# Designing a nanobody against a winged helix protein

The target is a winged helix DNA-binding protein from Bacillota: MNELNEQILDAWIQLTTAINNERIVSEMPLNEALICRMLYHNKERNITATDLCGWTKMQKSQMNRTLISMEQKGWIHRQRSEKDKRQIFIVLNEDKMILYREQHEHILSIVNKLVDRIGEENANQALKLFNLIAQIAGEEIV

The starting nanobody, numbered sequentially along its chain: DVQLQASGGGSVQAGGSLRLSCVASQNIDIFSVVGWYRQVPGSQRERVALIGKDGTAAAGSVEGRFTISRDNAKNSIYLQMNNLKPEDSAVYYCRALHGDEYWGQGTQVTVSS

Predicted starting complex, target first:
Amino acid sequence: MNELNEQILDAWIQLTTAINNERIVSEMPLNEALICRMLYHNKERNITATDLCGWTKMQKSQMNRTLISMEQKGWIHRQRSEKDKRQIFIVLNEDKMILYREQHEHILSIVNKLVDRIGEENANQALKLFNLIAQIAGEEIV
Amino acid sequence: DVQLQASGGGSVQAGGSLRLSCVASQNIDIFSVVGWYRQVPGSQRERVALIGKDGTAAAGSVEGRFTISRDNAKNSIYLQMNNLKPEDSAVYYCRALHGDEYWGQGTQVTVSS
């Protein structure tokens, strides 16, 4: 294992520690935040648990447990399709959308401060690298 | 930069009412979320109430005793607090969110039994 690989691992651990859900992202678990993000930004289409699994890369059993927890907390409800009664859609509750919006704007304020400090050119390069890494991780690690 | 000026705090006996006001230095209709939070010394800030651009509102754990409103024409955000309890004593802060976040300086509410 070379020195560069050890340095990348150290940087990843440090970044992950700094992003800790309790300190940066918000009051809700990351899994639930990702699902809220999918539902909120795609609220004009019908979204199934299968759609959420594909987008979040969560396994079906993990998704099912997470959706049950979110439903119990009042974040979502299930809606049976009138067109195809076998289809179940996951819907973000209207009274929770403003709570998601508050969290989203707070996270954006942190991202804005980061971009200001590293500069737009570095932020664009980081965006390209994050997208590439996420693509590779989805192919090789899962 | 946006400045938020909070006011309307004070001392009141349990069961009383107060109305908090927050005036923004810029037009508040650009903010996707505005709200009120409270903090007692040594604790985290607690969400009290939020109101969105479309008038959609959510309240925290205040059992329906508080009502948030916004008046875009007056650049103002209000919190009507009814049936106040000693546990409502805190510094109350207004907050506005749109790509960045802005906080008011706080206004003290003290509820005596």
């Amino acid at each position: 294992m070379n020195e560069l690989n050890e340095q990348i691992l150290d940087a990843w651990i440090q970044l992950t520690t700094a992003i800790n859900n309790e300190r940066i992202v918000s009051e809700m678990p990351l899994n639930e935040a990702l699902i809220c993000r999918m539902l909120y930004h795609n609220k004009e289409r019908n979204i199934t648990a299968t759609d959420l699994c594909g987008w979040t890369k969560m396994q079906k059993s993990q998704m099912n447990r997470t959706l049950i927890s979110m439903e119990q907390k009042g974040w979502i409800h299930r809606q049976r399709s009138e067109k195809d009664k076998r289809q179940i859609f996951i819907v973000l509750n209207e009274d929770k959308m403003i709570l998601y919006r508050e969290q989203h704007e707070h996270i954006l304020s942190i991202v804005n401060k980061l971009v200001d400090r590293i500069g737009e050119e570095n932020a664009n390069q980081a965006l390209k690298l994050f997208n590439l890494i996420a693509q590779i991780a989805g192919e090789e690690i899962v | 930069d946006v400045q938020l000026q909070a006011s309307g705090g004070g001392s009141v006996q349990a069961g009383g009412s107060l109305r908090l006001s927050c005036v923004a230095s810029q037009n508040i209709d650009i903010f996707s979320v505005v709200g009120w939070y409270r903090q007692v010394p040594g604790s985290q800030r607690e969400r009290v109430a939020l109101i969105g651009k479309d008038g959609t509102a959510a309240a925290g754990s205040v059992e329906g005793r508080f009502t948030i409103s916004r008046d875009n024409a007056k650049n103002s955000i209000y919190l009507q607090m009814n049936n106040l309890k000693p546990e409502d004593s805190a510094v109350y802060y207004c907050r506005a969110l749109h790509g960045d976040e802005y906080w008011g300086q706080g206004t003290q509410v003290t509820v005596s039994s």

Every structure and outcome here is a computed prediction, with no lab measurement behind it.

## CDR2 and the target's I98

Round 1 tries L50→A, G52→N and E101→I. In CDR2, L50 rests against the target's I98, L99 and E102, and G52 grazes I98. In CDR3, E101 hydrogen-bonds to the target's H106. At first pass, the set seems to hurt predicted binding badly. No reliable pose emerges, perhaps because alanine gives up hydrophobic surface and isoleucine cannot make glutamate's hydrogen bond.

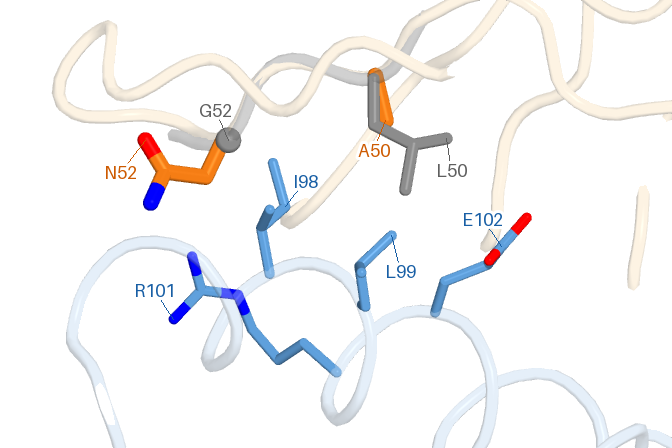
L50→A and G52→N overlaid on the parent's pose, with old side chains in gray, new ones in orange and the target's I98, L99, R101 and E102 in blue. These views use one predicted model apiece and draw its polar contacts as dashes; a bond that most other predictions lack is treated as absent in the text.

Round 2 pairs L50→G with I51→V, whose isoleucine only brushes the target's I98. Adding these should make binding much weaker. The complex is again uncertain. Glycine removes the leucine side chain entirely, making it the likelier cause.

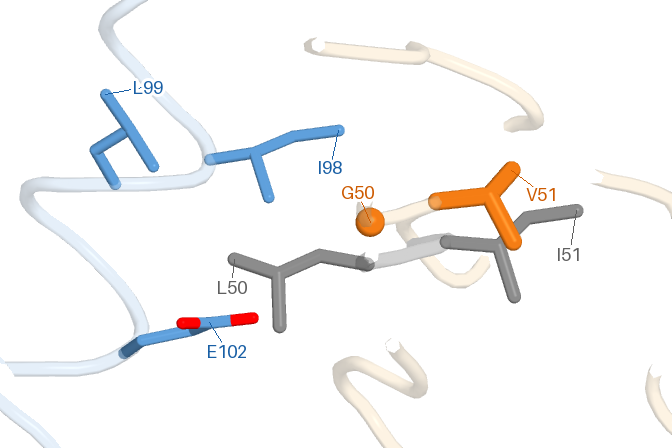
L50→G and I51→V beside the target's I98, L99 and E102.

## The three loops along the target's helix

Round 3 combines S32→H, T56→I and L97→N. In CDR1, S32 touches the target's R101 and hydrogen-bonds to E105. In CDR2, T56 skims the target's I98, while CDR3's L97 lies against E102 and E105. The predicted consequence for complex formation is a large loss, with no dependable pose. Glutamates have nonpolar stems beneath their charged tips, and asparagine may cover them less well than leucine.

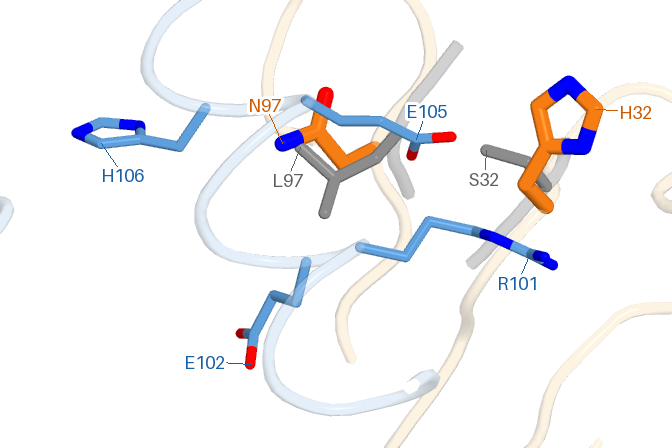
L97→N and S32→H with the target's R101, E102, E105 and H106.

Round 4 brings S32→R, V33→N and D54→Q. S32's neighbor V33 nestles against the target's I98, R101 and E102, while CDR2's D54 has no steady partner. This binder is predicted to fall far short of the parent, and it cannot be placed with confidence. Asparagine may be too polar for valine's niche, and the new arginine could repel the target's R101.

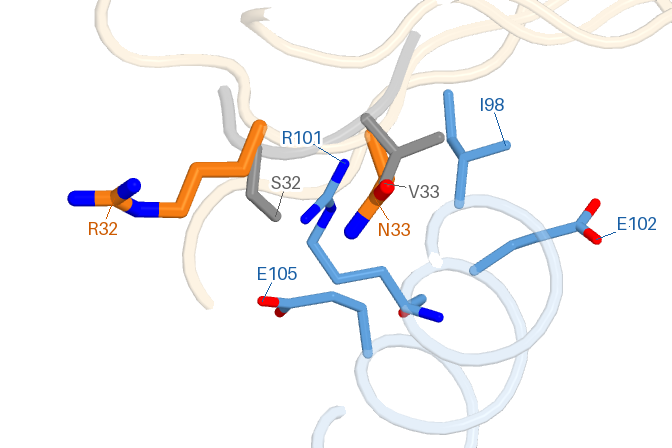
V33→N and S32→R on the parent's pose, near the target's I98, R101, E102 and E105.

Round 5 tests T56→W, A58→F and L97→V. T56 and A58 lightly touch the target's I98, A58 also grazes D95, and the binder's L97 covers the two glutamates. The trio seems very harmful to predicted binding. No convincing pose remains. The aromatic rings might crowd CDR2, or valine might be too short to replace leucine.

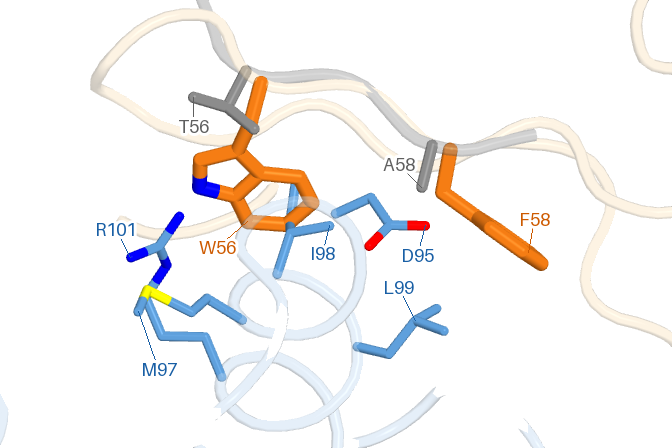
A58→F and T56→W on the parent's pose, beside the target's D95, M97, I98, L99 and R101.

Round 6 makes S32→Y and H98→N. S32 meets the target's R101 and E105, and CDR3's H98 just reaches E105. Together these should make binding tighter, and the variant becomes the parent. Y32 loses serine's hydrogen bond but lies against both R101 and E105, while N98 stays marginal. A broad ring plausibly suits those long side chains, although the substitutions are not tested separately.

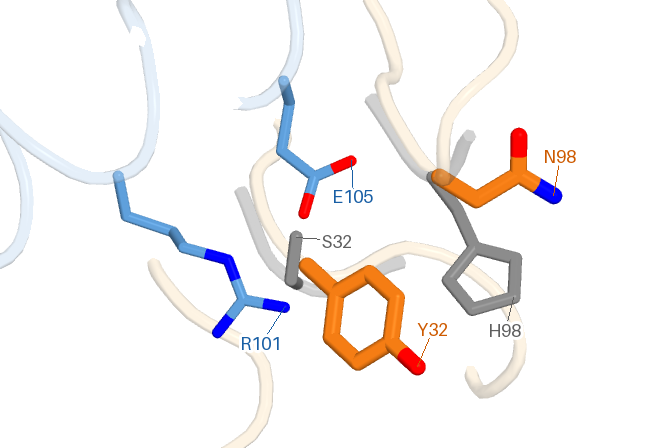
S32→Y and H98→N with the target's R101 and E105.

Round 7 tries Y32→F, V33→R and L50→N. Y32 leans on the target's R101 and E105, while V33 and L50 share its I98 and E102. The computed effect on the complex is a steep loss, leaving no trustworthy pose. Replacing two hydrophobic residues with polar ones is a likelier explanation than removing tyrosine's hydroxyl.

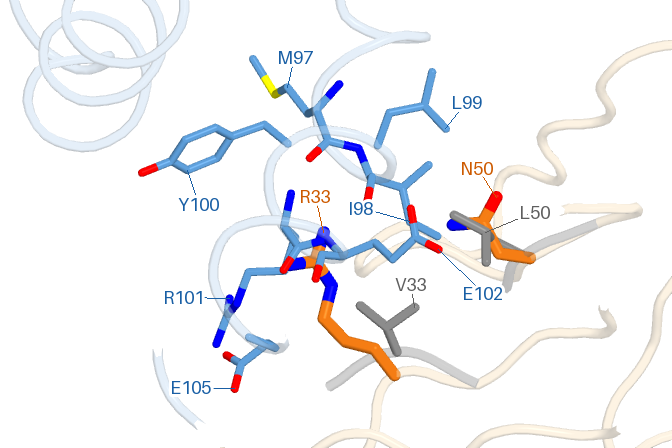
V33→R and L50→N on the parent's pose, along the target's M97 to E102 and E105.

## The edges of the interface

Round 8 introduces K53→D, A58→Y and D100→N. K53 has no steady contact, A58 brushes the target's I98 and L99, and CDR3's D100 brushes its S109 and N112. This binder is predicted to outperform the parent, and all three substitutions carry forward.

D53 and Y58 hold no steady contacts, and N100 remains peripheral. Elsewhere, the binder's D54 now touches and hydrogen-bonds to the target's Y40, and the backbone of the binder's F31 bonds to R101, while Y32 loses its packing. The loops may have settled differently, but no single substitution can take the credit.

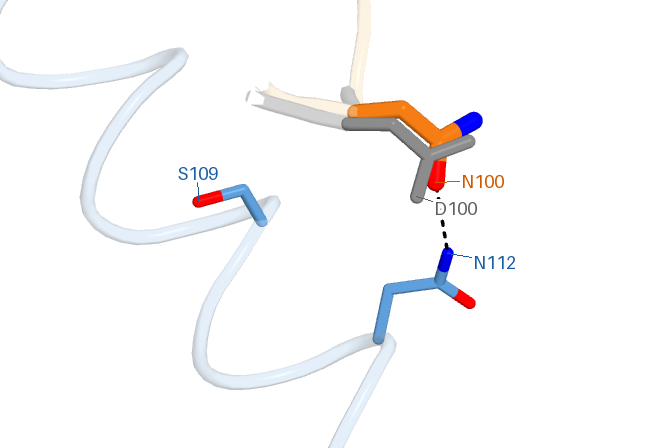
D100→N beside the target's S109 and N112.

## Around the target's E102 and R101

Round 9 pairs G55→S with R95→F. G55 grazes the target's I98, and CDR3's R95 forms a salt bridge with E102 and a hydrogen bond to H106. A first look suggests serious harm to predicted binding. S55 still grazes I98, and F95 touches E102 but makes neither polar interaction. Y32's packing returns, while F31's bond and D54's hold on Y40 disappear. Losing the positive charge next to E102 is the probable problem.

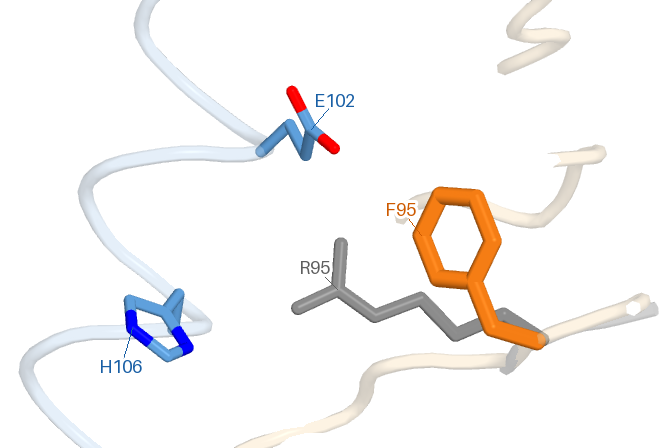
R95→F with the target's E102 and H106.

Round 10 makes F31→P and L97→F. F31 bonds to the target's R101 through its backbone, and L97 sits on E102 and E105. Adding the pair should weaken binding. Both new residues keep those contacts, but the binder's V33 loses touch with E102. The larger ring or the rigid proline may shift CDR1.

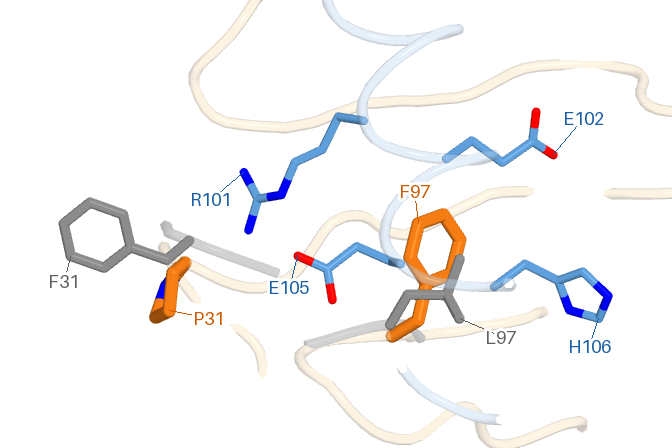
L97→F and F31→P near the target's R101, E102, E105 and H106.

Round 11 tests I30→R, D54→E and N98→D. I30 has no steady partner, and N98 skims the target's R101 and E105. In this parent, D54 hydrogen-bonds to the target's Y40, rests against Y40, M97 and I98, and forms salt bridges with K43 and R101. The predicted consequence is essentially no difference, so the parent stays.

E54 keeps all of this except the R101 bridge, and R30 and D98 engage little or nothing. Y32's packing reappears as F31's bond goes. Either acid seems to suit this spot beside the target's K43.

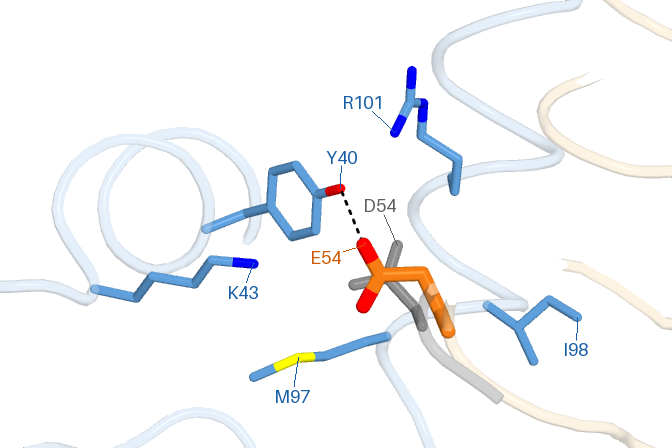
D54→E among the target's Y40, K43, M97, I98 and R101.

## CDR3 and the target's E105 to N112

Round 12 combines L50→Y, A57→D and G99→E. L50 contacts the target's I98 and E102, A57 sits against its L99, and the backbone of CDR3's G99 hydrogen-bonds to E105. This binder is expected to underperform the parent by a wide margin, and its pose is unresolved. Tyrosine may be too bulky, aspartate puts a charge beside a leucine, and glutamate could repel E105.

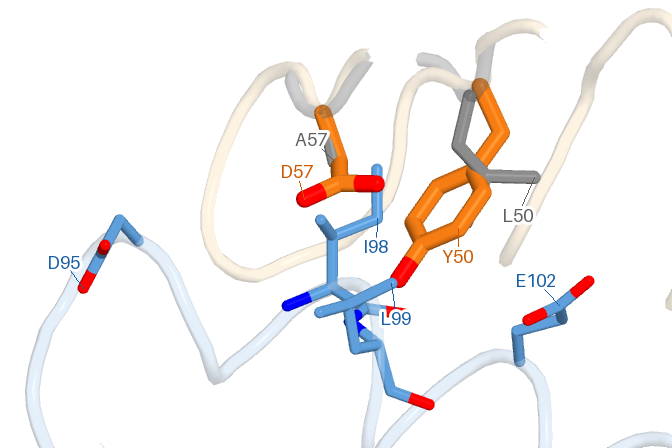
L50→Y and A57→D on the parent's pose, with the target's D95, I98, L99 and E102.

Round 13 tries L50→Q, L97→I and E101→L. The two leucines flank the target's E102, and the binder's E101 now hydrogen-bonds to both H106 and S109. These seem to damage predicted binding severely. No firm pose is found. Leucine cannot replace glutamate's hydrogen bonds, and the other substitutions alter polarity or shape at the center.

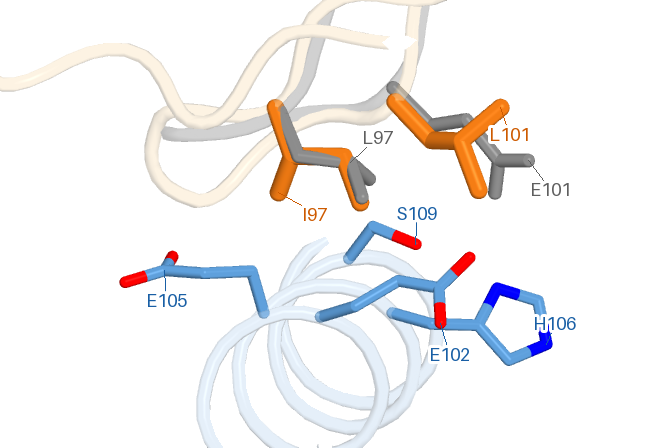
L97→I and E101→L with the target's E102, E105, H106 and S109.

Round 14 brings F31→W, V33→I and G99→L. The backbones of F31 and G99 bond to the target's R101 and E105 respectively, and V33 touches R101 and E102. Adding these should loosen binding.

W31 and I33 preserve their contacts, but L99 on the binder trades the backbone bond for packing against the target's N112. The binder's L97 gains H106, while D54 loses its K43 bridge and its packing on Y40 and M97. A side chain at position 99 may keep the backbone from approaching E105.

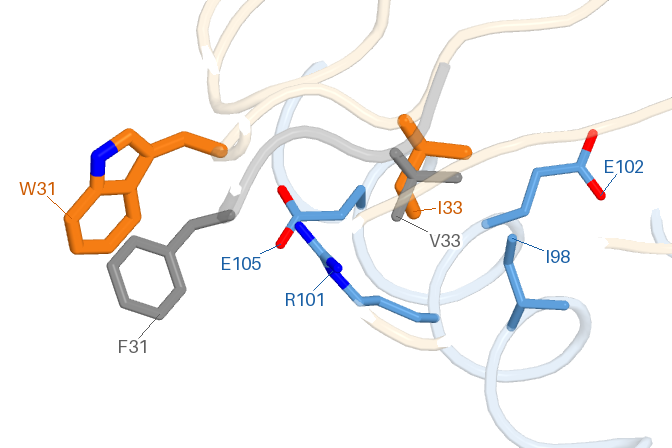
V33→I and F31→W beside the target's I98, R101, E102 and E105.

Round 15 tests F31→W again, with L97→H and G99→Y. F31 and G99 supply those same backbone bonds, and L97 spans the target's E102 and E105. The modelled result for the complex is a large loss.

W31 has no steady contact, H97 keeps only E105, and Y99 leans on the target's N112 without bonding to E105. The binder's E101 loses S109, though Y32 regains R101. CDR3 appears to fit less well, again suggesting that position 99 needs glycine's small size.

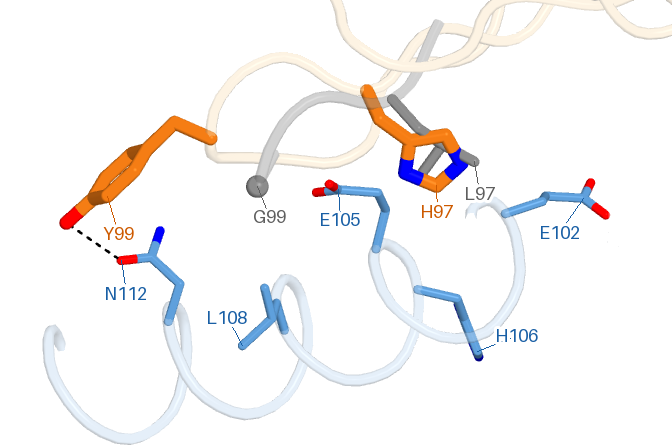
L97→H and G99→Y with the target's E102, E105, H106, L108 and N112.

Round 16 makes I51→V, R95→I and G99→A. I51 brushes the target's I98, R95 engages its E102 and H106, and G99 bonds to E105. This binder is predicted to trail the parent badly, with no credible pose. Losing arginine's salt bridge could be enough, so alanine's own effect remains unknown.

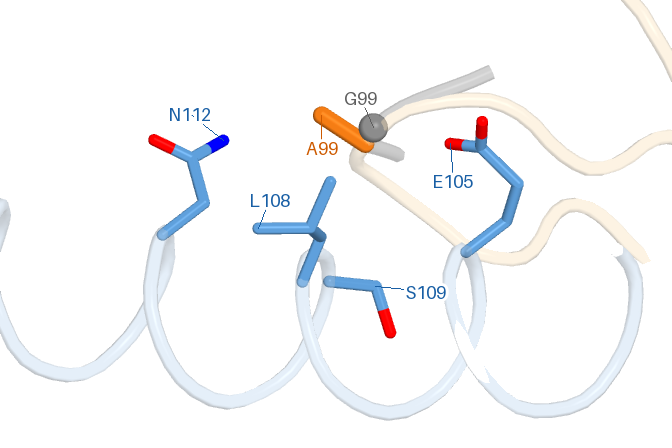
G99→A on the parent's pose, near the target's E105, L108, S109 and N112.

## The flanks of CDR1 and CDR2

Round 17 combines D29→S, V34→L and T56→I. Neither CDR1 residue has a steady target contact, and T56 skims the target's I98. The set seems to help predicted binding, and it carries forward.

S29 and L34 still have no steady partners, and I56 only skims I98. Y32 returns to the target's R101 and E105 as F31's bond goes, but that swap also occurs in rounds 9 and 11, so the contacts don't explain the gain. T56→I was part of round 3's loss too, a reminder that a group's outcome need not apply to each member.

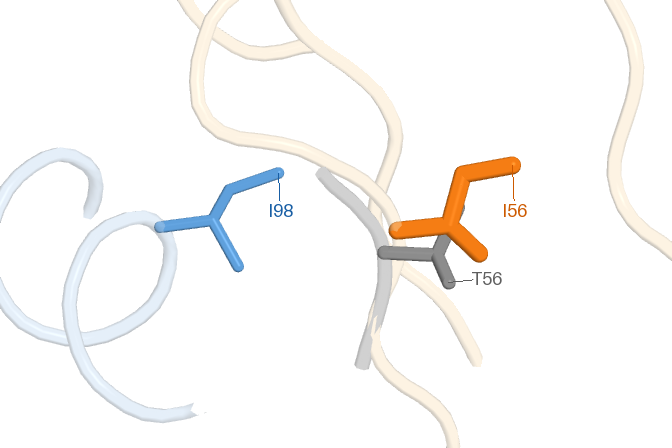
T56→I beside the target's I98.

## What this target wants

The best design carries the substitutions of rounds 6, 8 and 17: DVQLQASGGGSVQAGGSLRLSCVASQNISIFYVLGWYRQVPGSQRERVALIGDDGIAYAGSVEGRFTISRDNAKNSIYLQMNNLKPEDSAVYYCRALNGNEYWGQGTQVTVSS

Its interface is modelled with confidence, and its predicted binding is far better than the starting nanobody's.

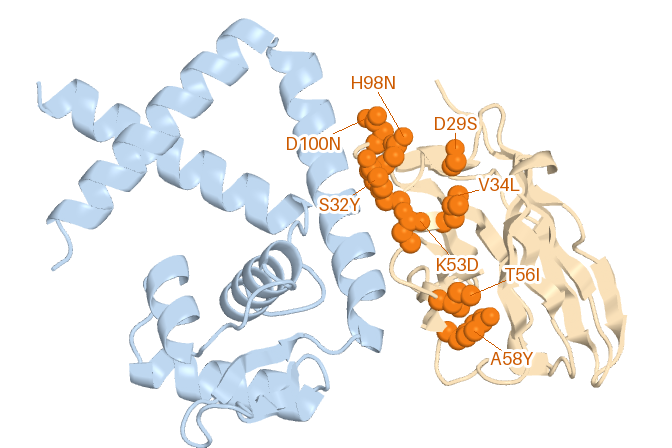
The whole final complex, with the target in pale blue, the binder in pale orange and side chains that differ from the start as orange spheres.

The predictions favor surrounding the target's E102 with positive charge and hydrogen bonds. The binder's R95 and framework R47 form salt bridges to it, and framework Y37 adds a hydrogen bond. R95 also bonds to the target's H106, and R47 pairs with its E27, though neither framework residue is ever varied.

Around that center, they favor modest aliphatic side chains on the binder: V33 against the target's R101 and E102, L50 against I98 and E102, L97 against E102 and E105, and A57 against L99. Tyrosine suits binder position 32, over the target's R101 and E105, and an acid suits position 54, beside its Y40 and K43. In CDR3, G99 lets the backbone bond to the target's E105, S109 and N112, while the binder's E101 bonds to H106 and S109.

The predictions argue against removing R95's charge, making E101 hydrophobic, giving G99 a side chain, or changing the size, shape or polarity of V33, L50 and L97. Every variant that does so fares worse in the models, though always with other substitutions alongside. The predicted gains come from leaving that core intact and changing the residues around it.